The target was a RusA family crossover junction endodeoxyribonuclease from Microbacteriaceae, a type of enzyme that cuts four-way DNA junctions. The site lay mostly on its beta strands, with some loop residues alongside.

Target sequence: MTSITFRVDGVPVPQGSKKGFVVGKRAVLVDDNKDVLKPWRRKVAAASDIGHTFTGPVFVAAVFYMPRPLRPKFSLPGVKPDLDKLMRALGDGMTDGGLLADDSRIVSQFIHKRYASDSNPVGVRILVMEAGEES

The binder was a nanobody of 121 residues, with this starting sequence: EVQLLESGGGEVQPGGSLRLSCAASGFTISGAIMVWYRQAPGKQREWVSTIFPGGVTNYASSVKGRFTISRDNAKNTLYLQMSSLRAEDTAVYYCAKLDYDLDSDYTEWYWGQGTLVTVKP

All structures, and every judgment of whether a mutation raised, lowered or preserved binding, were computed rather than measured. Each variant was made from the best design so far, the incumbent, and compared with it. Residues are numbered sequentially along each chain, not by an antibody convention.

## Variant 1: Y59S/D103R

The starting design could not be placed reliably on the target, so the contacts of its residues were unknown. The first variant changed two of them, Tyr59 in CDR2 to serine and Asp103 in CDR3 to arginine. Predicted binding weakened relative to the incumbent. Either the lost ring or the reversed charge could have been responsible.

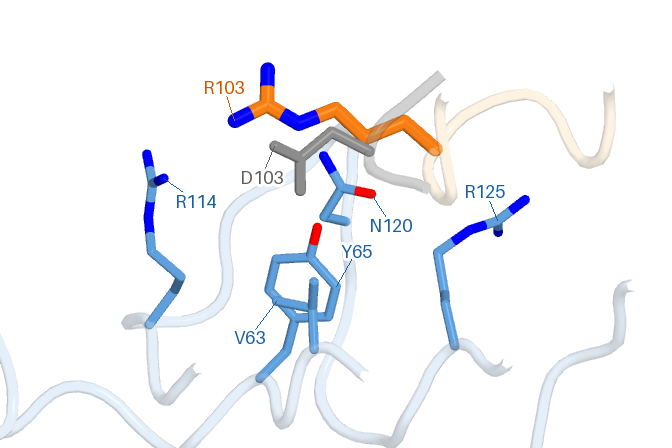
D103R with target Tyr65, Arg114 and Arg125; in the close-ups, the old side chain is gray, the new one orange and the target's residues blue. Only one of the repeated predictions is pictured each time, with dashes for its possible hydrogen bonds; the text goes by what most predictions agree on, which may be fewer bonds.

## Variant 2: I33T

Ile33 in the binder's CDR1 became threonine, which is also branched but smaller and more polar. Set against the incumbent, this variant was predicted to bind less well. A loss of hydrophobic surface was a plausible cause, though there was no dependable model to confirm it.

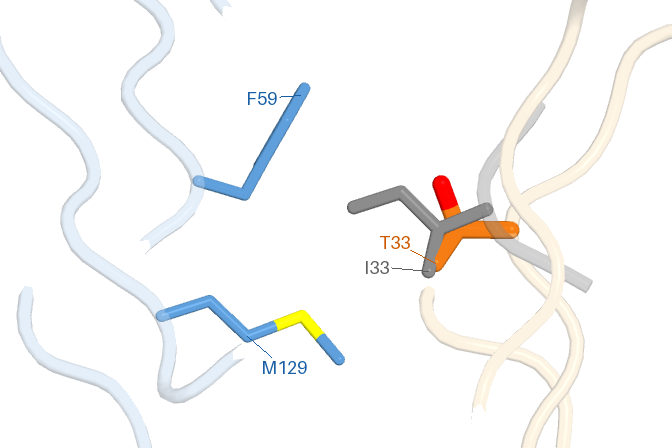
I33T with target Phe59 and Met129.

## Variant 3: D103Y

The binder's Asp103 was next changed on its own, to tyrosine. Computed binding strength was lower than for the incumbent. This suggested that the position preferred a negative charge, a short side chain or both.

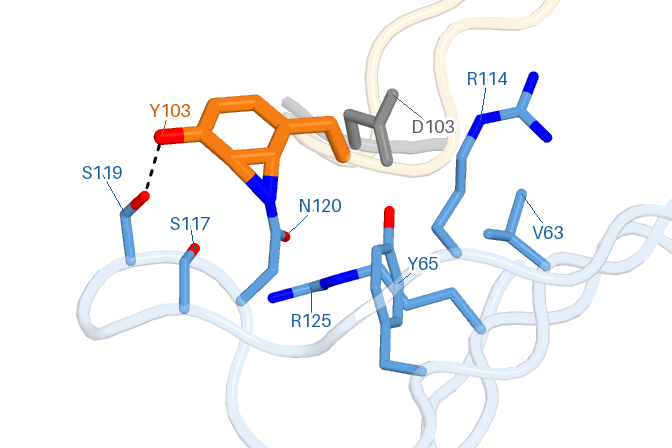
D103Y with target Val63, Tyr65, Arg114, Asn120 and Arg125.

## Variant 4: Y100F

Replacing Tyr100 in CDR3 with phenylalanine kept the ring and removed its hydroxyl. With this mutation, predicted binding dropped. The hydroxyl seemed to be useful, but no partner for it could be identified.

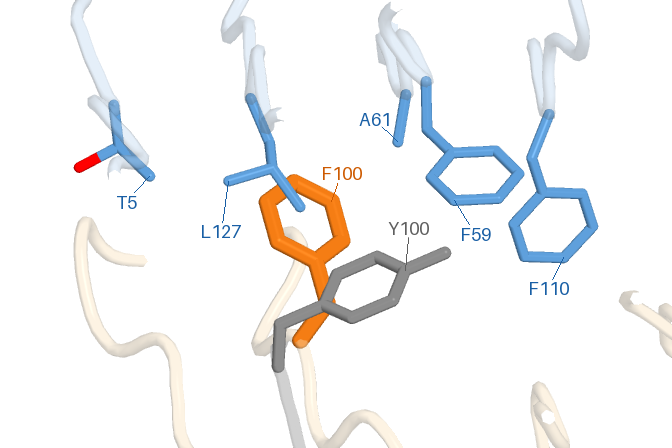
Y100F with target Phe59, Ala61, Phe110 and Leu127.

## Variant 5: G31A

Gly31 in CDR1 gained a methyl group by becoming alanine. After G31A, the expected affinity was about the same, and glycine was retained. The position apparently had room for a small side chain without benefiting from it.

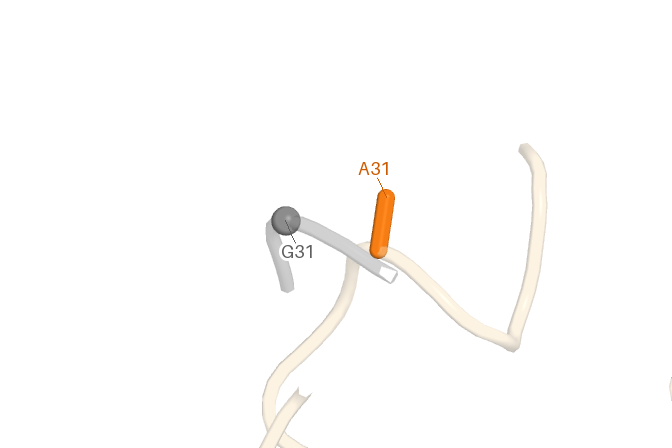
G31A, with no target residue near enough to be drawn.

## Variant 6: L102I

Leu102 in CDR3 became isoleucine, moving the side chain's branch closer to the backbone. The prediction was for weaker binding than the incumbent's. Since these residues match in size and are both hydrophobic, shape was the likely issue.

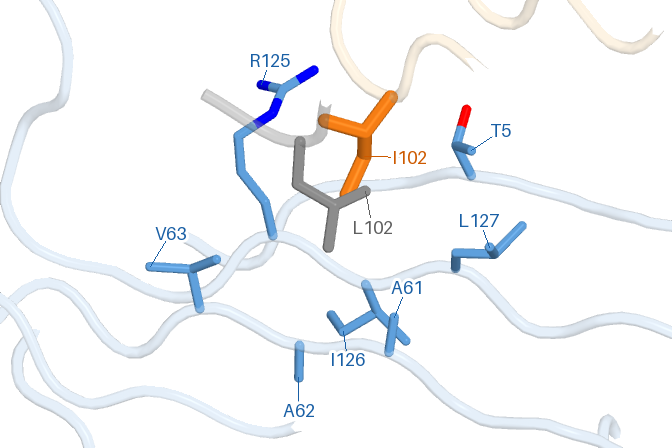
L102I with target Ala61, Val63, Arg125, Ile126 and Leu127.

## Variant 7: F52Y

Phe52 in CDR2 became tyrosine, adding a hydroxyl to the tip of the ring. Compared with the incumbent, the variant's modelled binding was inferior. The hydroxyl may have been hard to accommodate, although no reliable contacts were available to show why.

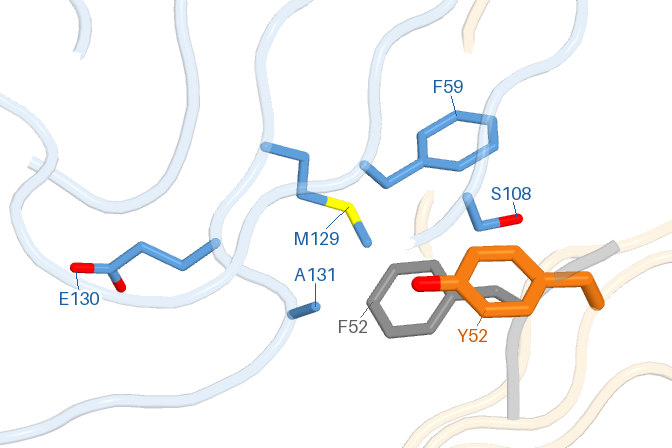
F52Y with target Phe59, Met129 and Ala131.

## Variant 8: N58S

Asn58 in CDR2, whose contacts were likewise unknown, was shortened to serine. Predicted binding strength was higher than for the incumbent, and N58S was carried forward.

The nanobody now took up a well-defined position, with its Ser58 hydrogen bonding to the backbone of target Ala131 in the C-terminal tail. A short polar side chain probably fitted against that backbone more easily than asparagine's larger amide.

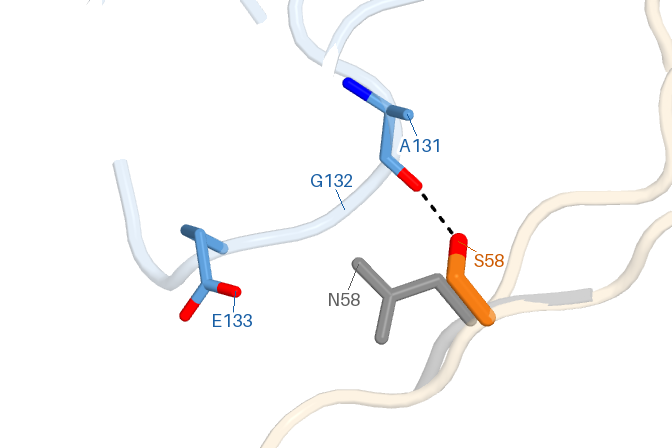
N58S with target Ala131, Gly132 and Glu133.

## Variant 9: W109V

Trp109 in CDR3, which rested against target Met129, became valine. Given this mutation, predicted binding dropped sharply, and the binder's placement became uncertain again. Methionine's flexible, sulfur-containing side chain sits well against aromatic rings, and valine was probably too small to replace that surface.

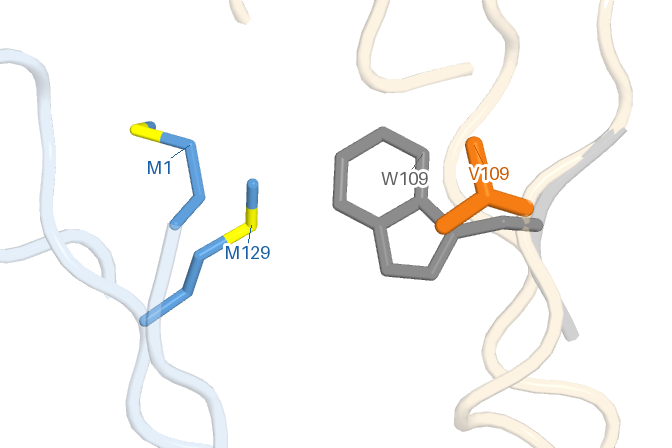
W109V laid onto the earlier design's pose, with target Met1 and Met129.

## Variant 10: T107Q

Thr107 in CDR3 only grazed target Thr5 and Leu127, and was replaced by the longer glutamine. After T107Q, the computed affinity was essentially the same, so threonine stayed.

Gln107 made a hydrogen bond to target Ser3, while the binder's Ser61 gained side-chain and backbone hydrogen bonds to target Glu133. These additions brought no evident benefit, perhaps because such bonds often just replace ones made with water.

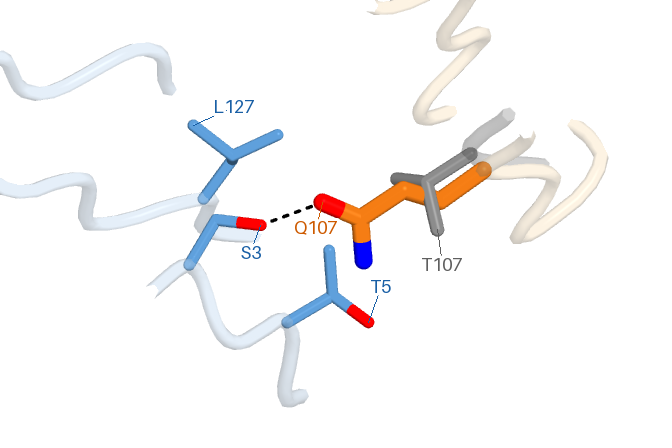
T107Q with target Ser3, Thr5 and Leu127.

## Variant 11: F52Y with Ser58 present

F52Y was tried again, now in a design where the binder's Phe52 lay against target Phe59 and Ala131. Predicted binding weakened greatly relative to the incumbent, and no trustworthy arrangement of the complex emerged. Both tests of this mutation were consistent with a nonpolar patch that had little room or use for a hydroxyl.

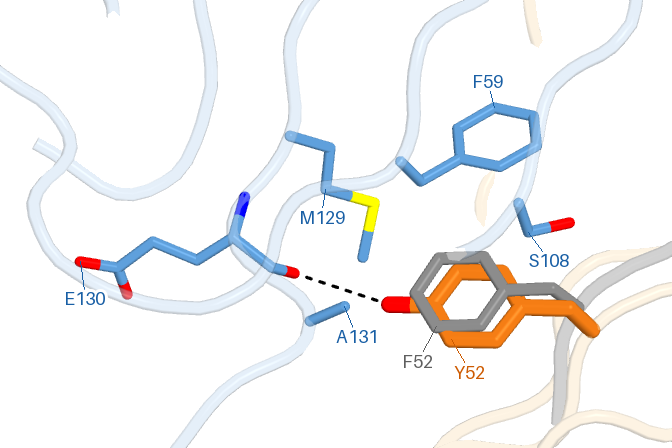
F52Y with target Phe59, Ser108, Met129, Glu130 and Ala131.

## Variant 12: D103E/D105F

In CDR3, Asp103 became glutamate and Asp105 became phenylalanine. Asp103 had formed a salt bridge with target Arg114, a hydrogen bond to Tyr65 and a backbone hydrogen bond to Asn120. Asp105 had only brushed target Thr5 and Arg125.

Set against the incumbent, the variant was far inferior in predicted binding and could not be positioned reliably. Glutamate's extra carbon might have misaligned the polar contacts despite preserving the charge, but this variant could not separate the two mutations.

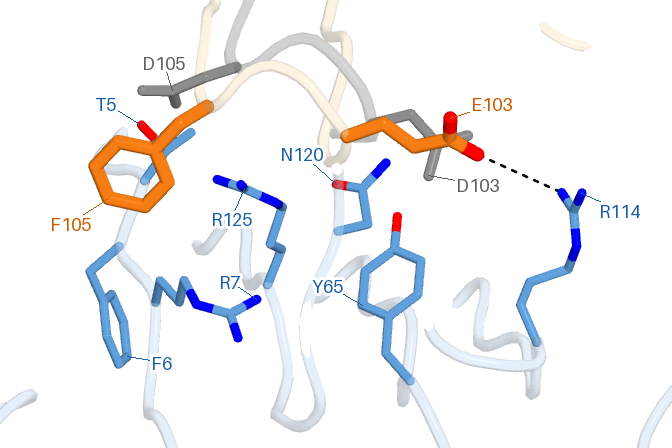
D103E/D105F with target Thr5, Arg7, Tyr65, Arg114 and Arg125.

## Variant 13: D105L

The binder's Asp105, with its marginal contact to target Thr5 and Arg125, was changed alone to leucine. Modelled binding strength was higher than for the incumbent, and D105L joined N58S.

Leu105 nestled against target Thr5, Phe6, Arg7 and Arg125 and made a backbone hydrogen bond to Thr5. Nearby, the backbone hydrogen bond of binder Asp103 switched from target Asn120 to Arg125. Two arginines might seem to call for an acidic partner, but their long side chains also offer nonpolar surface, which leucine probably used better.

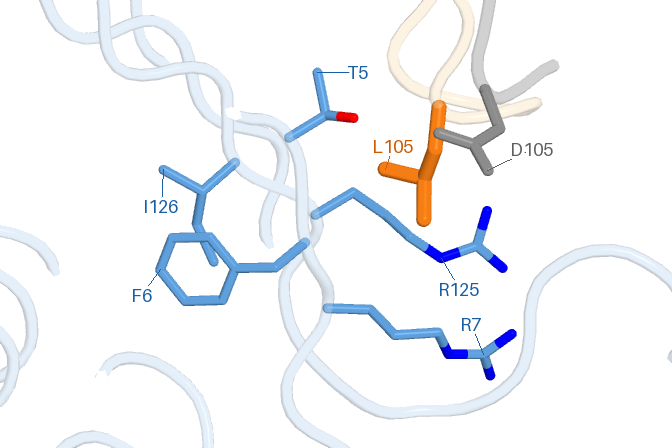
D105L with target Thr5, Phe6, Arg7 and Arg125.

## Variant 14: L105G

Changing the binder's Leu105 to glycine removed the side chain that covered target Thr5, Phe6, Arg7 and Arg125. Predicted binding fell steeply, leaving no dependable model of the interface. Lost packing was the likely cause, possibly compounded by a more flexible CDR3.

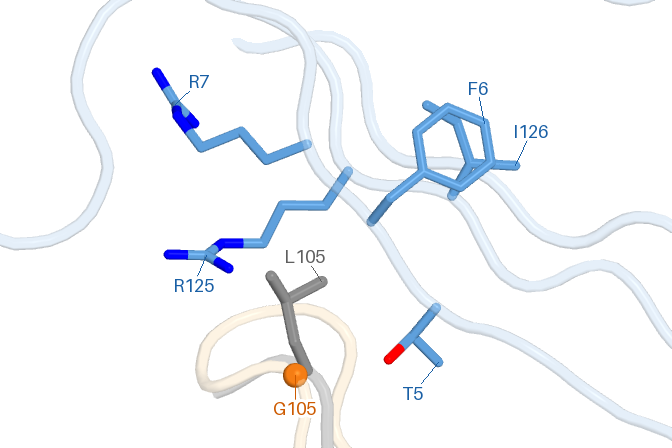
L105G with target Thr5, Phe6, Arg7 and Arg125.

## Variant 15: D103Y/L105S

Tyrosine replaced binder Asp103, which bonded to target Tyr65, Arg114 and Arg125, while serine replaced binder Leu105 on the neighboring patch. After both mutations, the expected affinity was far lower and the binding geometry was unresolved. Losing a salt bridge and a hydrophobic contact together fitted the earlier single mutations, although each one's share was unknown.

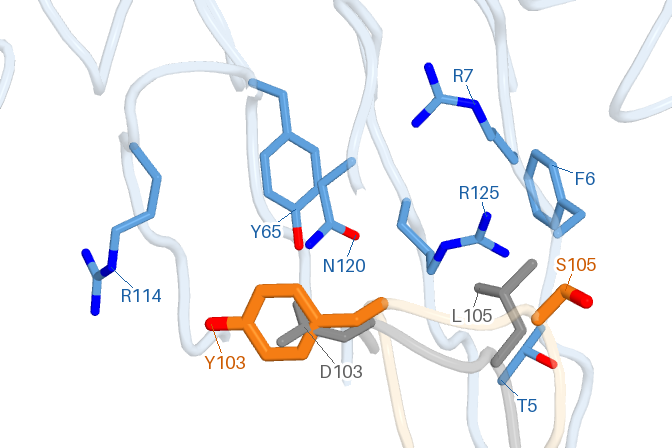
D103Y/L105S with target Thr5, Arg7, Tyr65, Arg114 and Arg125.

## Variant 16: T50P/L105F

Thr50 in CDR2, which scarcely reached target Met1, became proline. The binder's Leu105, lying on target Thr5, Phe6, Arg7 and Arg125, became phenylalanine. Predicted binding improved greatly relative to the incumbent, and both mutations were kept.

Pro50 pressed against target Met1, and Phe105 retained leucine's packing partners without the backbone hydrogen bond to Thr5. Elsewhere, binder Val35 gained contact with target Met1, and binder Ser58 with target Gly132. Target Leu127 now met the binder's Leu98 and lost contact with its Leu102.

Better nonpolar packing at either mutated position could have explained the gain, so neither mutation could take the credit alone. Phenylalanine was at least acceptable at position 105 here, which cast suspicion on D103E in variant 12, though the backgrounds differed.

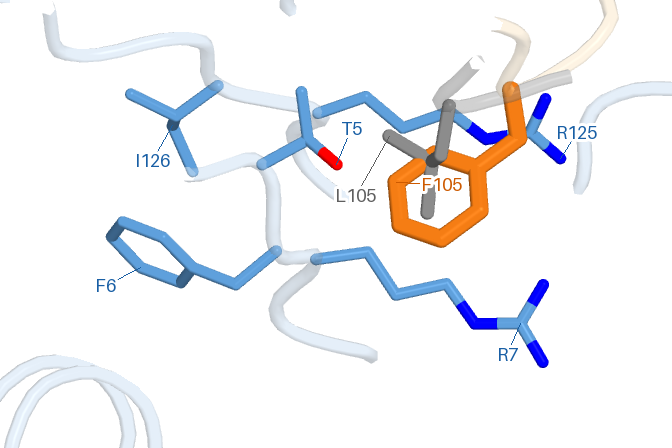
L105F with target Thr5, Phe6, Arg7, Arg125 and Ile126.

## Variant 17: Y100N

The binder's Tyr100, which leaned on target Ala61 and Leu127, became asparagine. Compared with the incumbent, computed binding was far inferior, and the nanobody had no clear placement. A small polar amide probably could not cover these nonpolar residues as the ring had. Together with Y100F, this suggested that both ring and hydroxyl contributed.

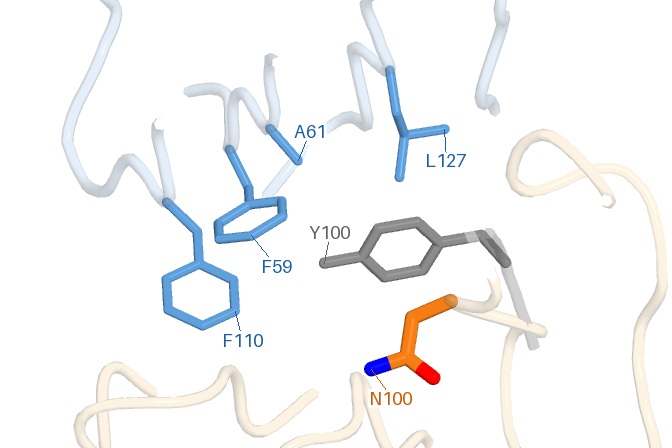
Y100N laid onto the earlier design's pose, with target Phe59, Ala61, Phe110 and Leu127.

## Variant 18: V56G

Val56 in CDR2, which sat against target Ser108, was reduced to glycine. Predicted binding strength was much lower than for the incumbent. Gly56 made no consistent contact with the target. The penalty was large for such a modest contact, so glycine may also have loosened the loop carrying the binder's Phe52 and Ser58.

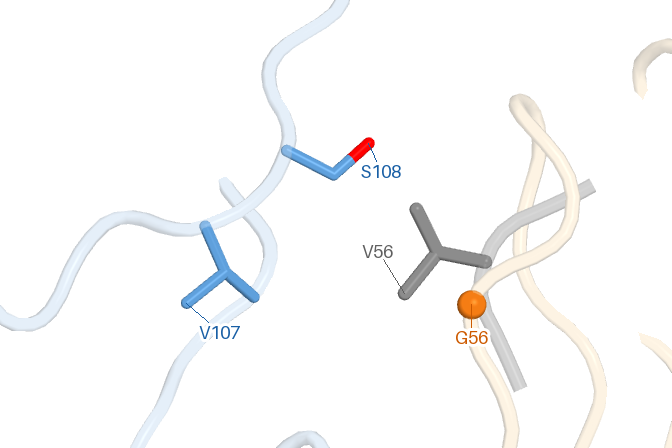
V56G with target Val107 and Ser108.

## The best design

Variant 16 was the best overall. It differed from the start by T50P/N58S/D105F and was predicted to bind far better, with a confidently modelled interface.

Final sequence: EVQLLESGGGEVQPGGSLRLSCAASGFTISGAIMVWYRQAPGKQREWVSPIFPGGVTSYASSVKGRFTISRDNAKNTLYLQMSSLRAEDTAVYYCAKLDYDLDSFYTEWYWGQGTLVTVKP

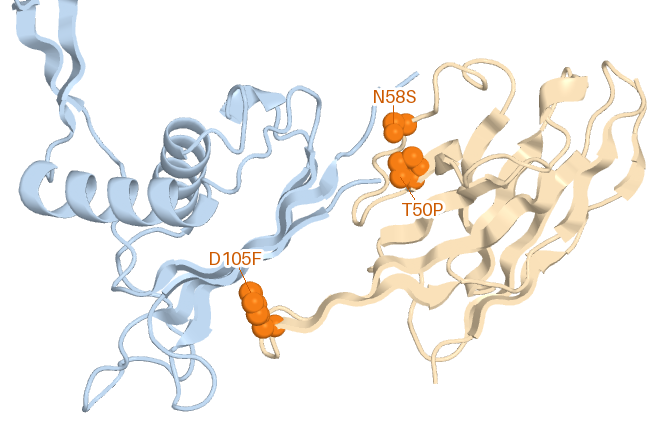
The whole final complex, with the target in pale blue, the binder in pale orange and the side chains that differ from the start as orange spheres.

## What this target wants from a binder

The predictions favored broad hydrophobic coverage of the target's strands. In the final model, binder Ile33, Phe52 and Pro53 gathered on target Phe59, while binder Ile33, Phe52, Leu98 and Trp109 met target Met129. Binder Tyr100 covered target Ala61 and Leu127, and binder Leu102 lay across target Ala61 to Val63, Arg125 and Ile126. The preferred side chains were specific: tryptophan at 109, tyrosine at 100, phenylalanine at 52, leucine at 102, isoleucine at 33 and valine at 56.

Around that core, the models favored a large hydrophobic residue at binder position 105, against target Thr5 to Arg7 and Arg125. The best combination paired phenylalanine there with Pro50, which joined binder Val35, Tyr37 and Trp47 around target Met1. The preferred polar side chains at 58 and 103 were short: serine for the backbone of target Ala131, and aspartate for target Tyr65 and Arg114. Binder Lys64 also formed a salt bridge with target Glu133, though no variant tested it.

The predictions argued against shrinking the hydrophobic contacts, putting glycine at 56 or 105, or replacing the binder's Asp103. They also cautioned against treating conservative swaps such as F52Y, Y100F and L102I as harmless, and against expecting extra hydrogen bonds alone to strengthen binding.